# Editing a minibinder against a FlhC family regulator

The target is a FlhC family transcriptional regulator from Chromatiaceae.

Target sequence: MSTLERHHRFALAIRLIGHHTKLSIVHAATAVRLETLRRLYREIHERPPRGGPLANSVGTVAKTRGQQAHASLFARLYLARQGPVLDQAIDYLALTDAYDLYLALLPGGSRPLLPINLAWAVASDLRSGQASFSRCPRCDVQYLLMHTGSLGLRCPICALYVRA

Starting binder: EEEEEEEEIIEEIEKAIKYIEENKMVNPKVVAIYFIMRLGDRLYNFKVYESNDTLTIKFIFRTKKHTITLELKFNEEKKLYDYSIEVKER

Structure prediction before any mutation:
Amino acid sequence: MSTLERHHRFALAIRLIGHHTKLSIVHAATAVRLETLRRLYREIHERPPRGGPLANSVGTVAKTRGQQAHASLFARLYLARQGPVLDQAIDYLALTDAYDLYLALLPGGSRPLLPINLAWAVASDLRSGQASFSRCPRCDVQYLLMHTGSLGLRCPICALYVRA
Amino acid sequence: EEEEEEEEIIEEIEKAIKYIEENKMVNPKVVAIYFIMRLGDRLYNFKVYESNDTLTIKFIFRTKKHTITLELKFNEEKKLYDYSIEVKER
Repeated sequence: MSTLERHHRFALAIRLIGHHTKLSIVHAATAVRLETLRRLYREIHERPPRGGPLANSVGTVAKTRGQQAHASLFARLYLARQGPVLDQAIDYLALTDAYDLYLALLPGGSRPLLPINLAWAVASDLRSGQASFSRCPRCDVQYLLMHTGSLGLRCPICALYVRA
Repeated sequence: EEEEEEEEIIEEIEKAIKYIEENKMVNPKVVAIYFIMRLGDRLYNFKVYESNDTLTIKFIFRTKKHTITLELKFNEEKKLYDYSIEVKER
């Protein structure tokens, strides 16, 4: 592996850690050793990384129309970067760039409604087919259907922002 | 052919603007989300910023030959978005 490739992997790791991405995801994205990632996390955040399991699917965690809207927004940004072939390996640079764009739409301050670990679950579900896009016939947006969740087929934009 | 791609994007932008006006979608966060979810597969970049207490939303679309920039500014008196479209060769 070239020195330049190592630099790019390390730069991506720093970006992902800045978003509090679970280190198992950062390791998958960068191949940087977990020992090194734990050290980086502590240097950046001055506390240990949070543990816990990855979500099995976005549908089991995203339970509100607001979360569906934000997941759909991120999914559209991610698709634009990843490209149309979704069943291939996750492009982690595309994911990180899309997440930065998603955050740019939000006012600063408190926690985003879609944390990056849920954004990763969106990418993972698109790859596996546990989520897909549907077009709303009323407003023509494309939104995320989360096949494993309890939310119905109604477009989140229509459900939240445009009263029927 | 390439002019058709540019014209298609501009037509879709204008349809989206008409939709937000007809439905009185004035919240800038909602408008930005709507545009991204409607036009996101053609979107290259976007930016949301405040200038002189006016929220501005900027979208950048690309074709093979052109960059299309849409700028939306909320007009408090009209309760509508003023917009401009700039087309520039790449």

The structures and binding effects described here are all computed, and it would take experiments to confirm them.

## Y19D, Y34W and Y44Q

The first candidate combines Y19D, Y34W and Y44Q, and is predicted to diminish binding sharply. In the starting binder, Tyr19 rests on target Cys139, Tyr34 hydrogen-bonds to that cysteine's backbone, and Tyr44 makes a backbone hydrogen bond to target Arg81. The candidate cannot be placed reliably on the target, so its contacts offer no explanation. The starting design remains the incumbent, the best so far and the base for further edits.

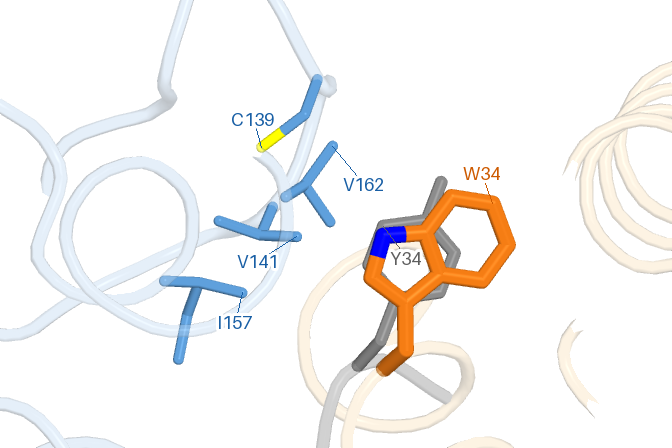
Y34W, with the old side chain in gray, the new one in orange, and target Cys139, Val141, Ile157 and Val162 in blue. These views use one predicted model apiece and draw its polar contacts as dashes; some don't hold up in repeat predictions, and the text doesn't count them.

## Y34I and F46M

With Y34I and F46M, the predicted effect is negative. Isoleucine lacks the ring and hydroxyl of binder Tyr34, while flexible methionine replaces a phenylalanine lying against target Leu77, Leu101 and Leu105. Either change could matter, but the modelled complex is too uncertain to say. Neither edit is kept.

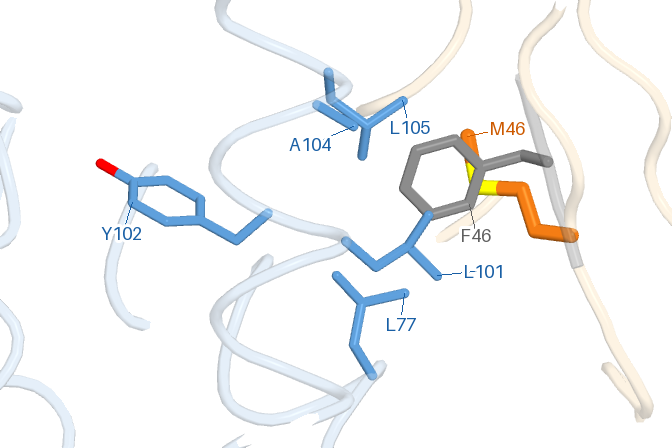
F46M beside target Leu77, Leu101 and Leu105.

## M25W and R42F

Together, M25W and R42F are predicted to boost binding. Met25, in a binder loop, only grazes target Val162. Tryptophan settles against both Val162 and Tyr161 and hydrogen-bonds to the Tyr161 backbone. Its broad ring system and NH donor seem well suited to a nonpolar patch with exposed backbone. Binder position 42 makes no lasting contact before or after, so W25 is the likelier source of the gain, though the edits are not separated. Both enter the new incumbent.

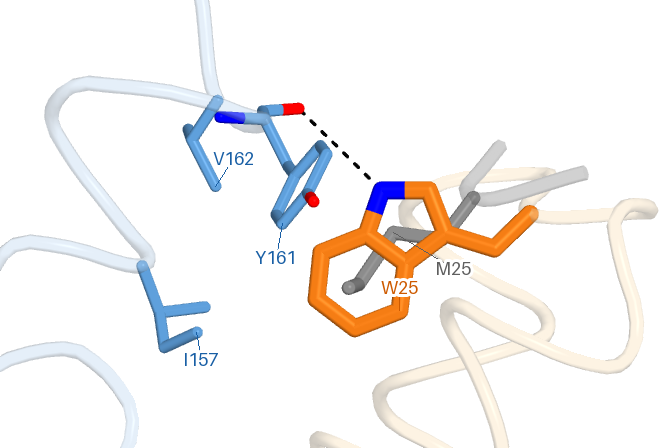
M25W beside target Ile157, Tyr161 and Val162.

## Y34F and M37F

Pairing Y34F with M37F has a strongly negative predicted effect. Met37, on the binder's second helix, nestles among target Ser72, Val141, Tyr143 and Ile157, and its backbone hydrogen-bonds to that of Gln142. A rigid ring may fit poorly there, and Y34F also removes a hydroxyl near target Cys139. No dependable pose emerges to check either idea, and the incumbent stays.

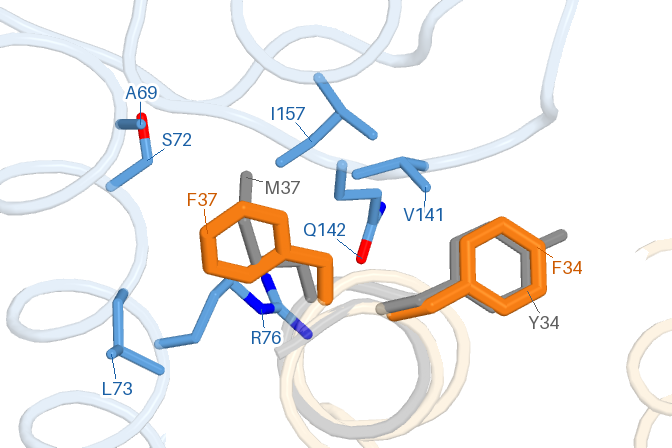
M37F and Y34F with target Ser72, Leu73, Val141, Gln142 and Ile157.

## Y34H and I36M

Y34H and I36M are predicted to diminish binding greatly. Binder His34 touches target Val141 and Ile157 but lacks tyrosine's hydrogen bond to Cys139, perhaps because it is shorter. Binder Met36 keeps target Leu73 and trades Leu77 for Leu105. The backbone bond between binder Met37 and target Gln142 also disappears, suggesting a less well seated helix despite some new contacts elsewhere. Both edits are dropped.

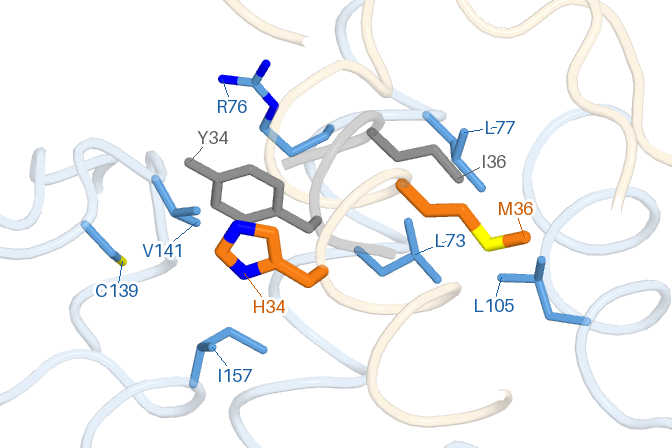
I36M and Y34H among target Leu73, Leu77, Leu105, Cys139 and Val141.

## R38L and F46Y

For R38L with F46Y, the predicted effect is strongly negative. Leucine at binder position 38 still touches target Asp140 but cannot replace arginine's salt bridge to it. On the binder's first strand, Tyr46 gains a hydrogen bond to the backbone of target Leu101 and loses contact with Leu77. The lost charge pair and a hydroxyl among leucines are both plausible costs. The incumbent is unchanged.

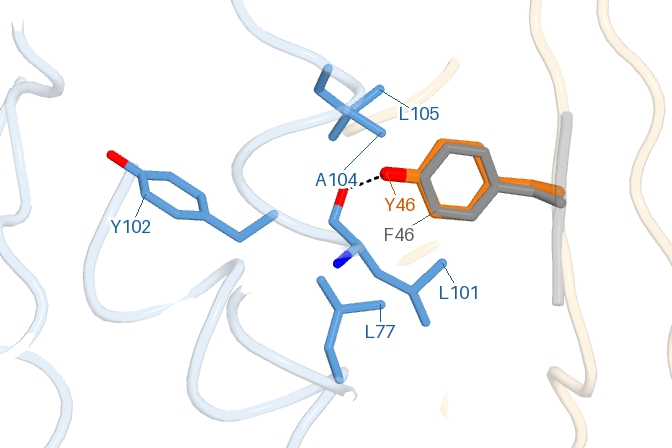
F46Y near target Leu77, Leu101 and Leu105.

## K29H and V48T

The candidate carrying K29H and V48T is predicted to boost binding. Binder His29 preserves lysine's hydrogen bond to the backbone of target Leu105, while its packing shifts from that leucine to Pro107. Binder Thr48 brushes target Ala104 and Leu105, where valine had no stable contact, and binder Met37 now reaches target Leu73. A compact ring against proline may help, but the credit cannot be divided. This becomes the incumbent.

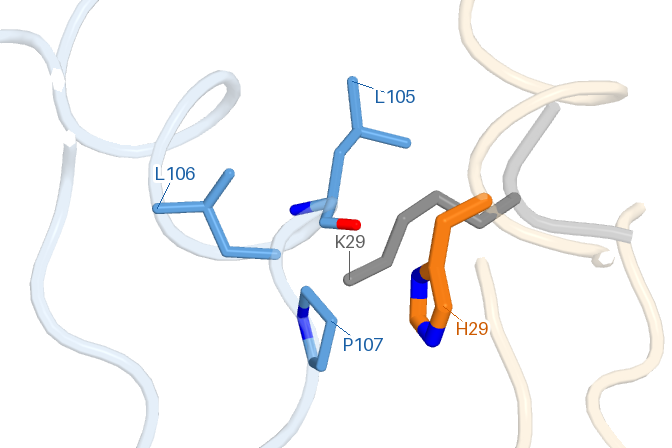
K29H alongside target Leu105, Leu106 and Pro107.

## Y19F, N23Q and E50F

Y19F, N23Q and E50F have a positive predicted effect. On the binder's first helix, Phe19 retains contact with target Cys139 and adds Val162. Binder Gln23, a methylene longer than asparagine, turns a glancing contact with the same valine into real packing. Better coverage of this nonpolar side chain is a reasonable explanation, since binder position 50 has no consistent contact in either model. All three edits carry forward.

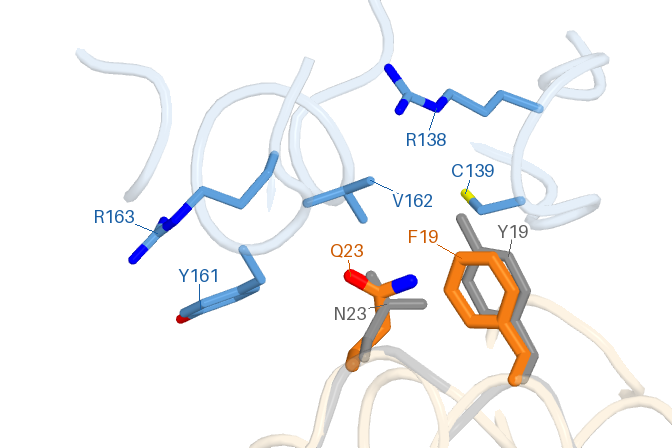
Y19F and N23Q near target Cys139, Tyr161 and Val162.

## I36L and R38L

Introducing I36L and R38L is predicted to diminish binding. Binder Leu36 holds on to target Leu73 and Leu105 but not Leu77, and binder Leu38 again forfeits the salt bridge to target Asp140. The hydrogen bond from binder Tyr34 to target Cys139 goes too. Both candidates with R38L have now fared worse, which points toward the charge pair without isolating it. The incumbent stands.

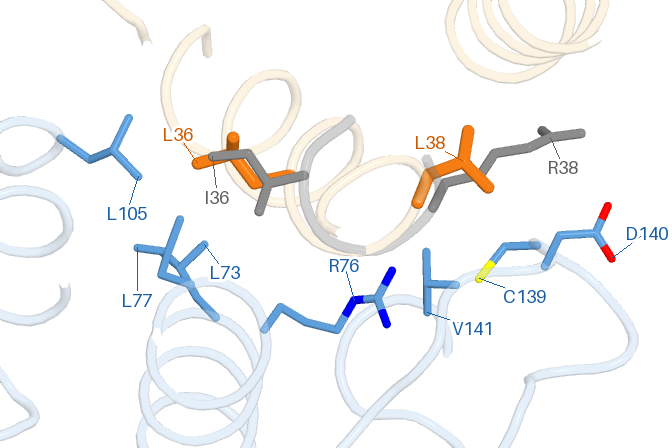
R38L and I36L with target Leu73, Leu77, Leu105 and Asp140.

## V30R and N45L

V30R and N45L leave predicted binding essentially unchanged. Binder Arg30 leans on target Tyr161 as valine did, possibly because arginine's long hydrocarbon stem can serve a similar role. At binder position 45, leucine gives up only a faint contact with target Arg81. With no clear advantage, the edits are not adopted.

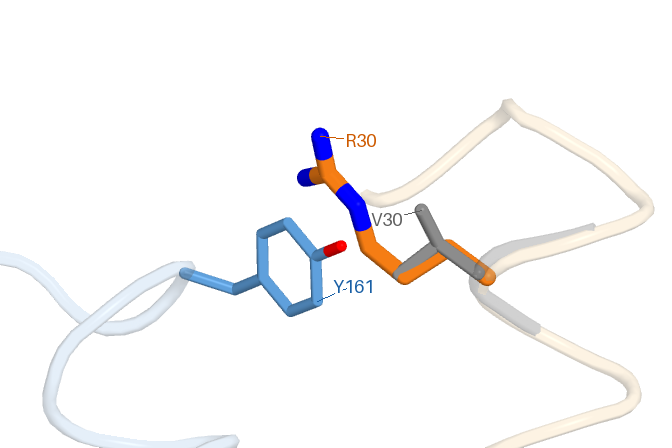
V30R next to target Tyr161.

## W25Y, H29L and D41N

The predicted effect of W25Y, H29L and D41N is strongly negative. Binder Tyr25 hardly reaches target Tyr161, losing tryptophan's packing and hydrogen bond. Binder Leu29 contacts target Leu105 and Leu106, but its side chain cannot hydrogen-bond to their backbone. Neutral Asn41 on the binder offers just a hydrogen bond to target Arg76, where aspartate formed salt bridges with Arg76 and Arg135. Any of these polar losses could contribute, and the candidate is set aside.

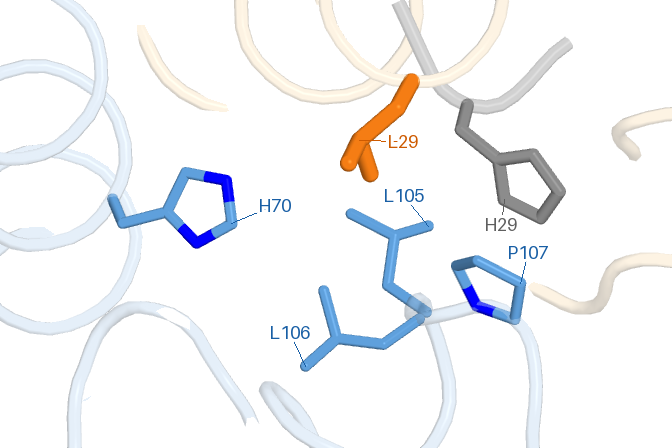
H29L with target His70, Leu105, Leu106 and Pro107.

## Q23I and M37Y

Q23I plus M37Y is predicted to diminish binding severely. The edits replace the binder glutamine resting on target Val162 and the methionine tucked beside target Val141 and Tyr143. As with the earlier M37F candidate, the binder's placement is uncertain. That recurrence suggests an aromatic ring does not suit position 37, although each came with another edit. The incumbent remains.

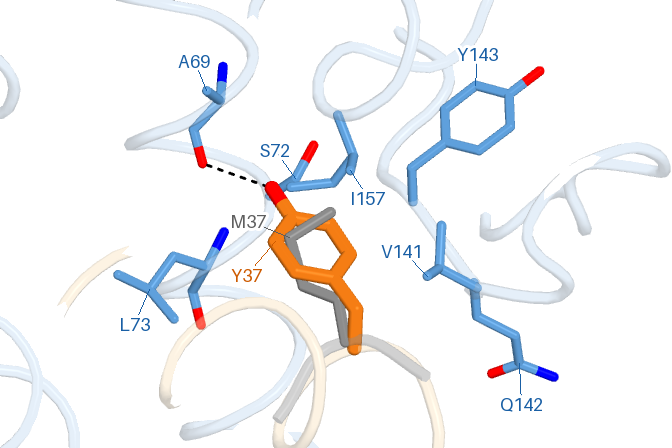
M37Y among target Ser72, Leu73, Val141, Tyr143 and Ile157.

## I33V and M37A

With I33V and M37A, the predicted effect is large and negative. Binder Val33 only skims target Leu73, which isoleucine pressed against. Binder Ala37 keeps the backbone bond to target Gln142 and contact with Val141, but no longer reaches Ser72, Leu73, Tyr143 or Ile157. The shorter side chains probably leave a gap that the backbone bond cannot make up for. Neither is retained.

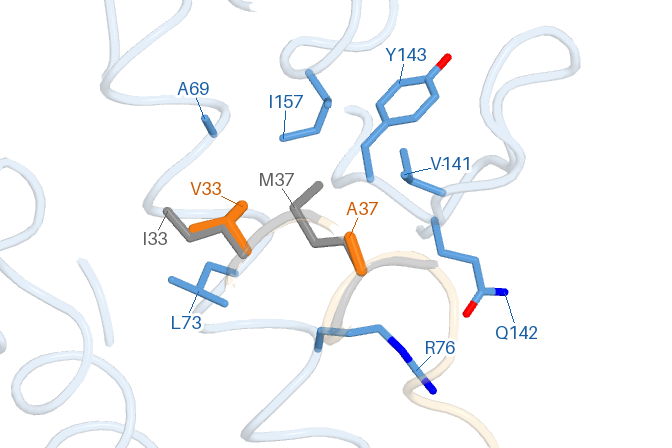
M37A and I33V facing target Leu73, Val141, Gln142, Tyr143 and Ile157.

## F19I and Q23N

F19I and Q23N are predicted to diminish binding. Binder Ile19 still meets target Cys139 but loses Val162, and the restored Asn23 makes only marginal contact with that target valine. This reverses the packing gained when Phe19 and Gln23 arrived, supporting the idea that covering Val162 is useful. The incumbent keeps its place.

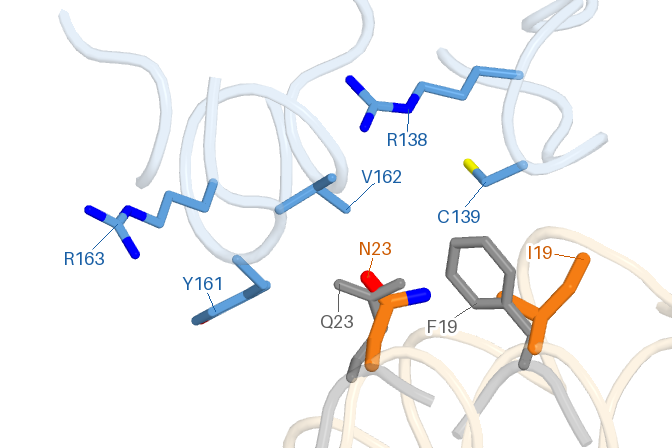
F19I and Q23N beside target Cys139, Tyr161 and Val162.

## Q23N, W25F and F46A

Combining Q23N, W25F and F46A has a roughly neutral predicted effect. Binder Asn23 again sits loosely, while Phe25 loses tryptophan's hydrogen bond but covers target Ile157, Tyr161 and Val162, which may compensate. Binder Ala46 retains little contact with target Leu101 and Leu105. The contacts do not fully explain why these losses are tolerated, and the incumbent is not replaced.

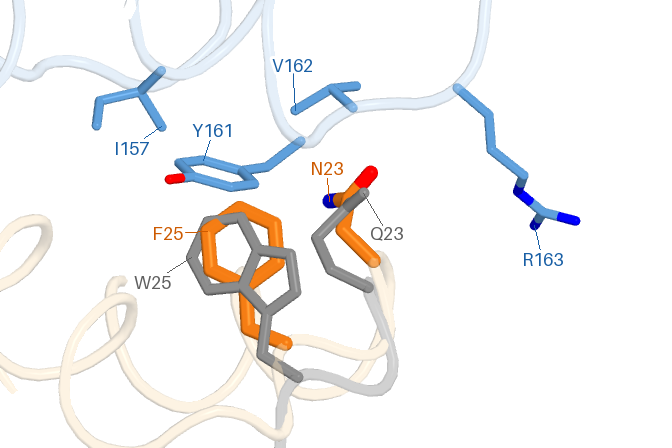
W25F and Q23N near target Ile157, Tyr161 and Val162.

## W25M, H29E and M37E

W25M, H29E and M37E are predicted to diminish binding steeply. Binder Met25 loses the hold on target Tyr161, and binder Glu29 hydrogen-bonds to target His70 instead of Leu105. Binder Glu37 looks well connected, with hydrogen bonds to target Ser72 and the Leu73 backbone. Yet stripping water from a carboxylate is costly, and in this largely nonpolar pocket those bonds may not repay it. The edits are discarded.

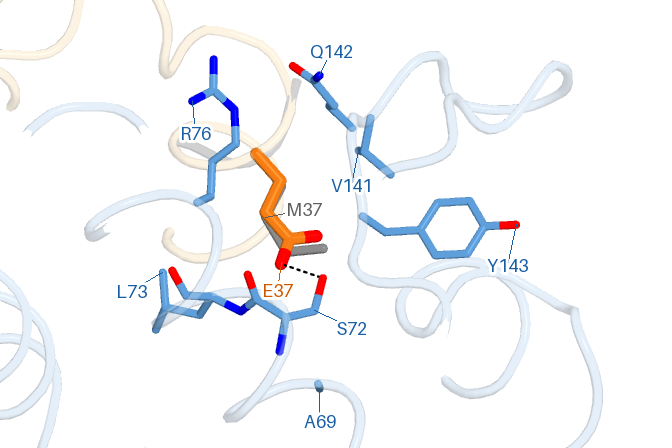
M37E among target Ser72, Leu73, Arg76, Val141 and Tyr143.

## Q23N, H29K and M37E

For Q23N, H29K and M37E, the predicted effect is strongly negative. Binder Asn23 loosens against target Val162, and binder Lys29 finds no lasting partner. Glu37 on the binder hydrogen-bonds to the backbone of target Leu73 but lacks methionine's contacts with Tyr143 and Ile157. Buried charge is again a plausible cause, alongside the other losses. The incumbent holds.

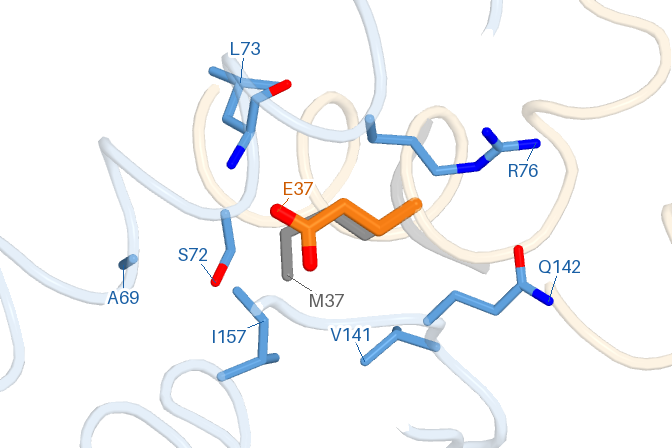
M37E with target Ser72, Leu73, Val141, Gln142 and Ile157.

## F46A and K47E

F46A and K47E are predicted to boost binding. Binder Ala46 gives up phenylalanine's contacts with target Leu101 and Leu105, and position 47 has no persistent contact as either lysine or glutamate. The new packing appears at binder Tyr44, now against target Leu79, Ala80 and Gly83. Meanwhile, binder Arg38 loses target Val141, and binder Asp41 loses its salt bridge to target Arg135. The edits may let the binder settle differently, but their own contacts do not explain the gain. Both are kept.

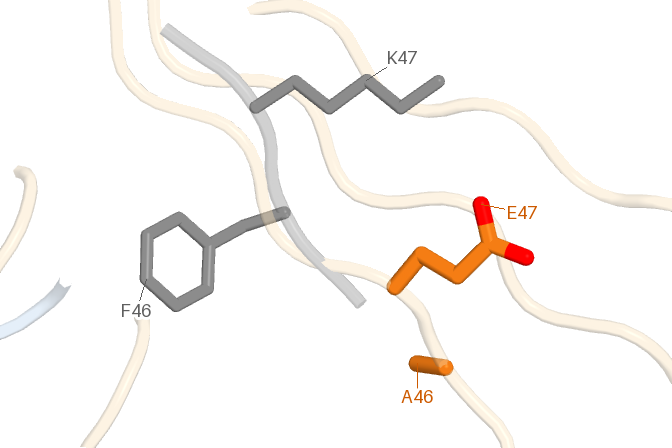
F46A and K47E, with the old binder laid onto the new pose and no target residue close enough to draw.

## What this target wants from a binder

That candidate is the best overall, with predicted binding far better than the start. It carries Y19F, N23Q, M25W, K29H, R42F, F46A, K47E, V48T and E50F.

Final binder: EEEEEEEEIIEEIEKAIKFIEEQKWVNPHVVAIYFIMRLGDFLYNAETYFSNDTLTIKFIFRTKKHTITLELKFNEEKKLYDYSIEVKER

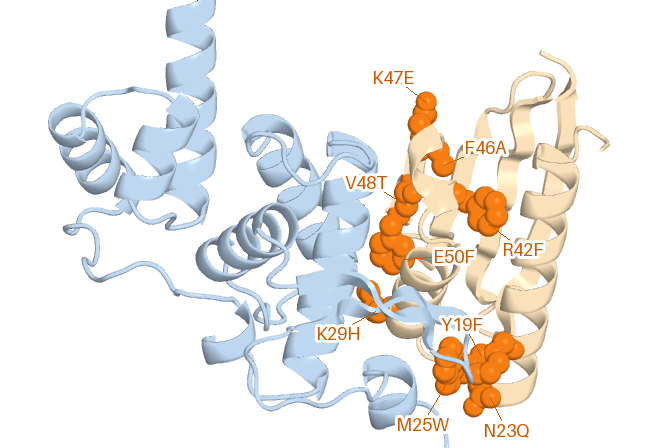
The final complex, with the target in pale blue, the binder in pale orange, and side chains that differ from the start as orange spheres.

The predictions favor preserving the core of the binder's second helix. Position 37 suits a long, flexible, nonpolar methionine between target Ser72, Val141, Tyr143 and Ile157. Binder Ile33 and Ile36 cover target Leu73, with Ile36 extending to Leu77 and Leu105, and binder Tyr34 supplies both packing and a hydrogen bond at target Cys139. Complementary charges flank this core: binder Arg38 pairs with target Asp140, and binder Asp41 with target Arg76.

Around the core, the models favor covering target Ile157, Tyr161 and Val162, using aromatic Phe19 and Trp25 and the reach of Gln23 on the binder. Phenylalanine at 25 appears tolerable in one combination. Binder His29 joins a hydrogen bond to the target backbone with packing against Pro107. On the other flank, binder Tyr44 lies along target Leu79, Ala80, Gly83 and Pro84, while binder Thr48 and Phe50 end up against target Leu101 and Leu105, respectively. In that arrangement, position 46 needs no large side chain.

The predictions argue against aromatic, tiny or acidic residues at binder position 37, against replacing Tyr34, and against neutralizing Arg38 or Asp41. Because every candidate combines edits, these preferences are inferences about individual positions.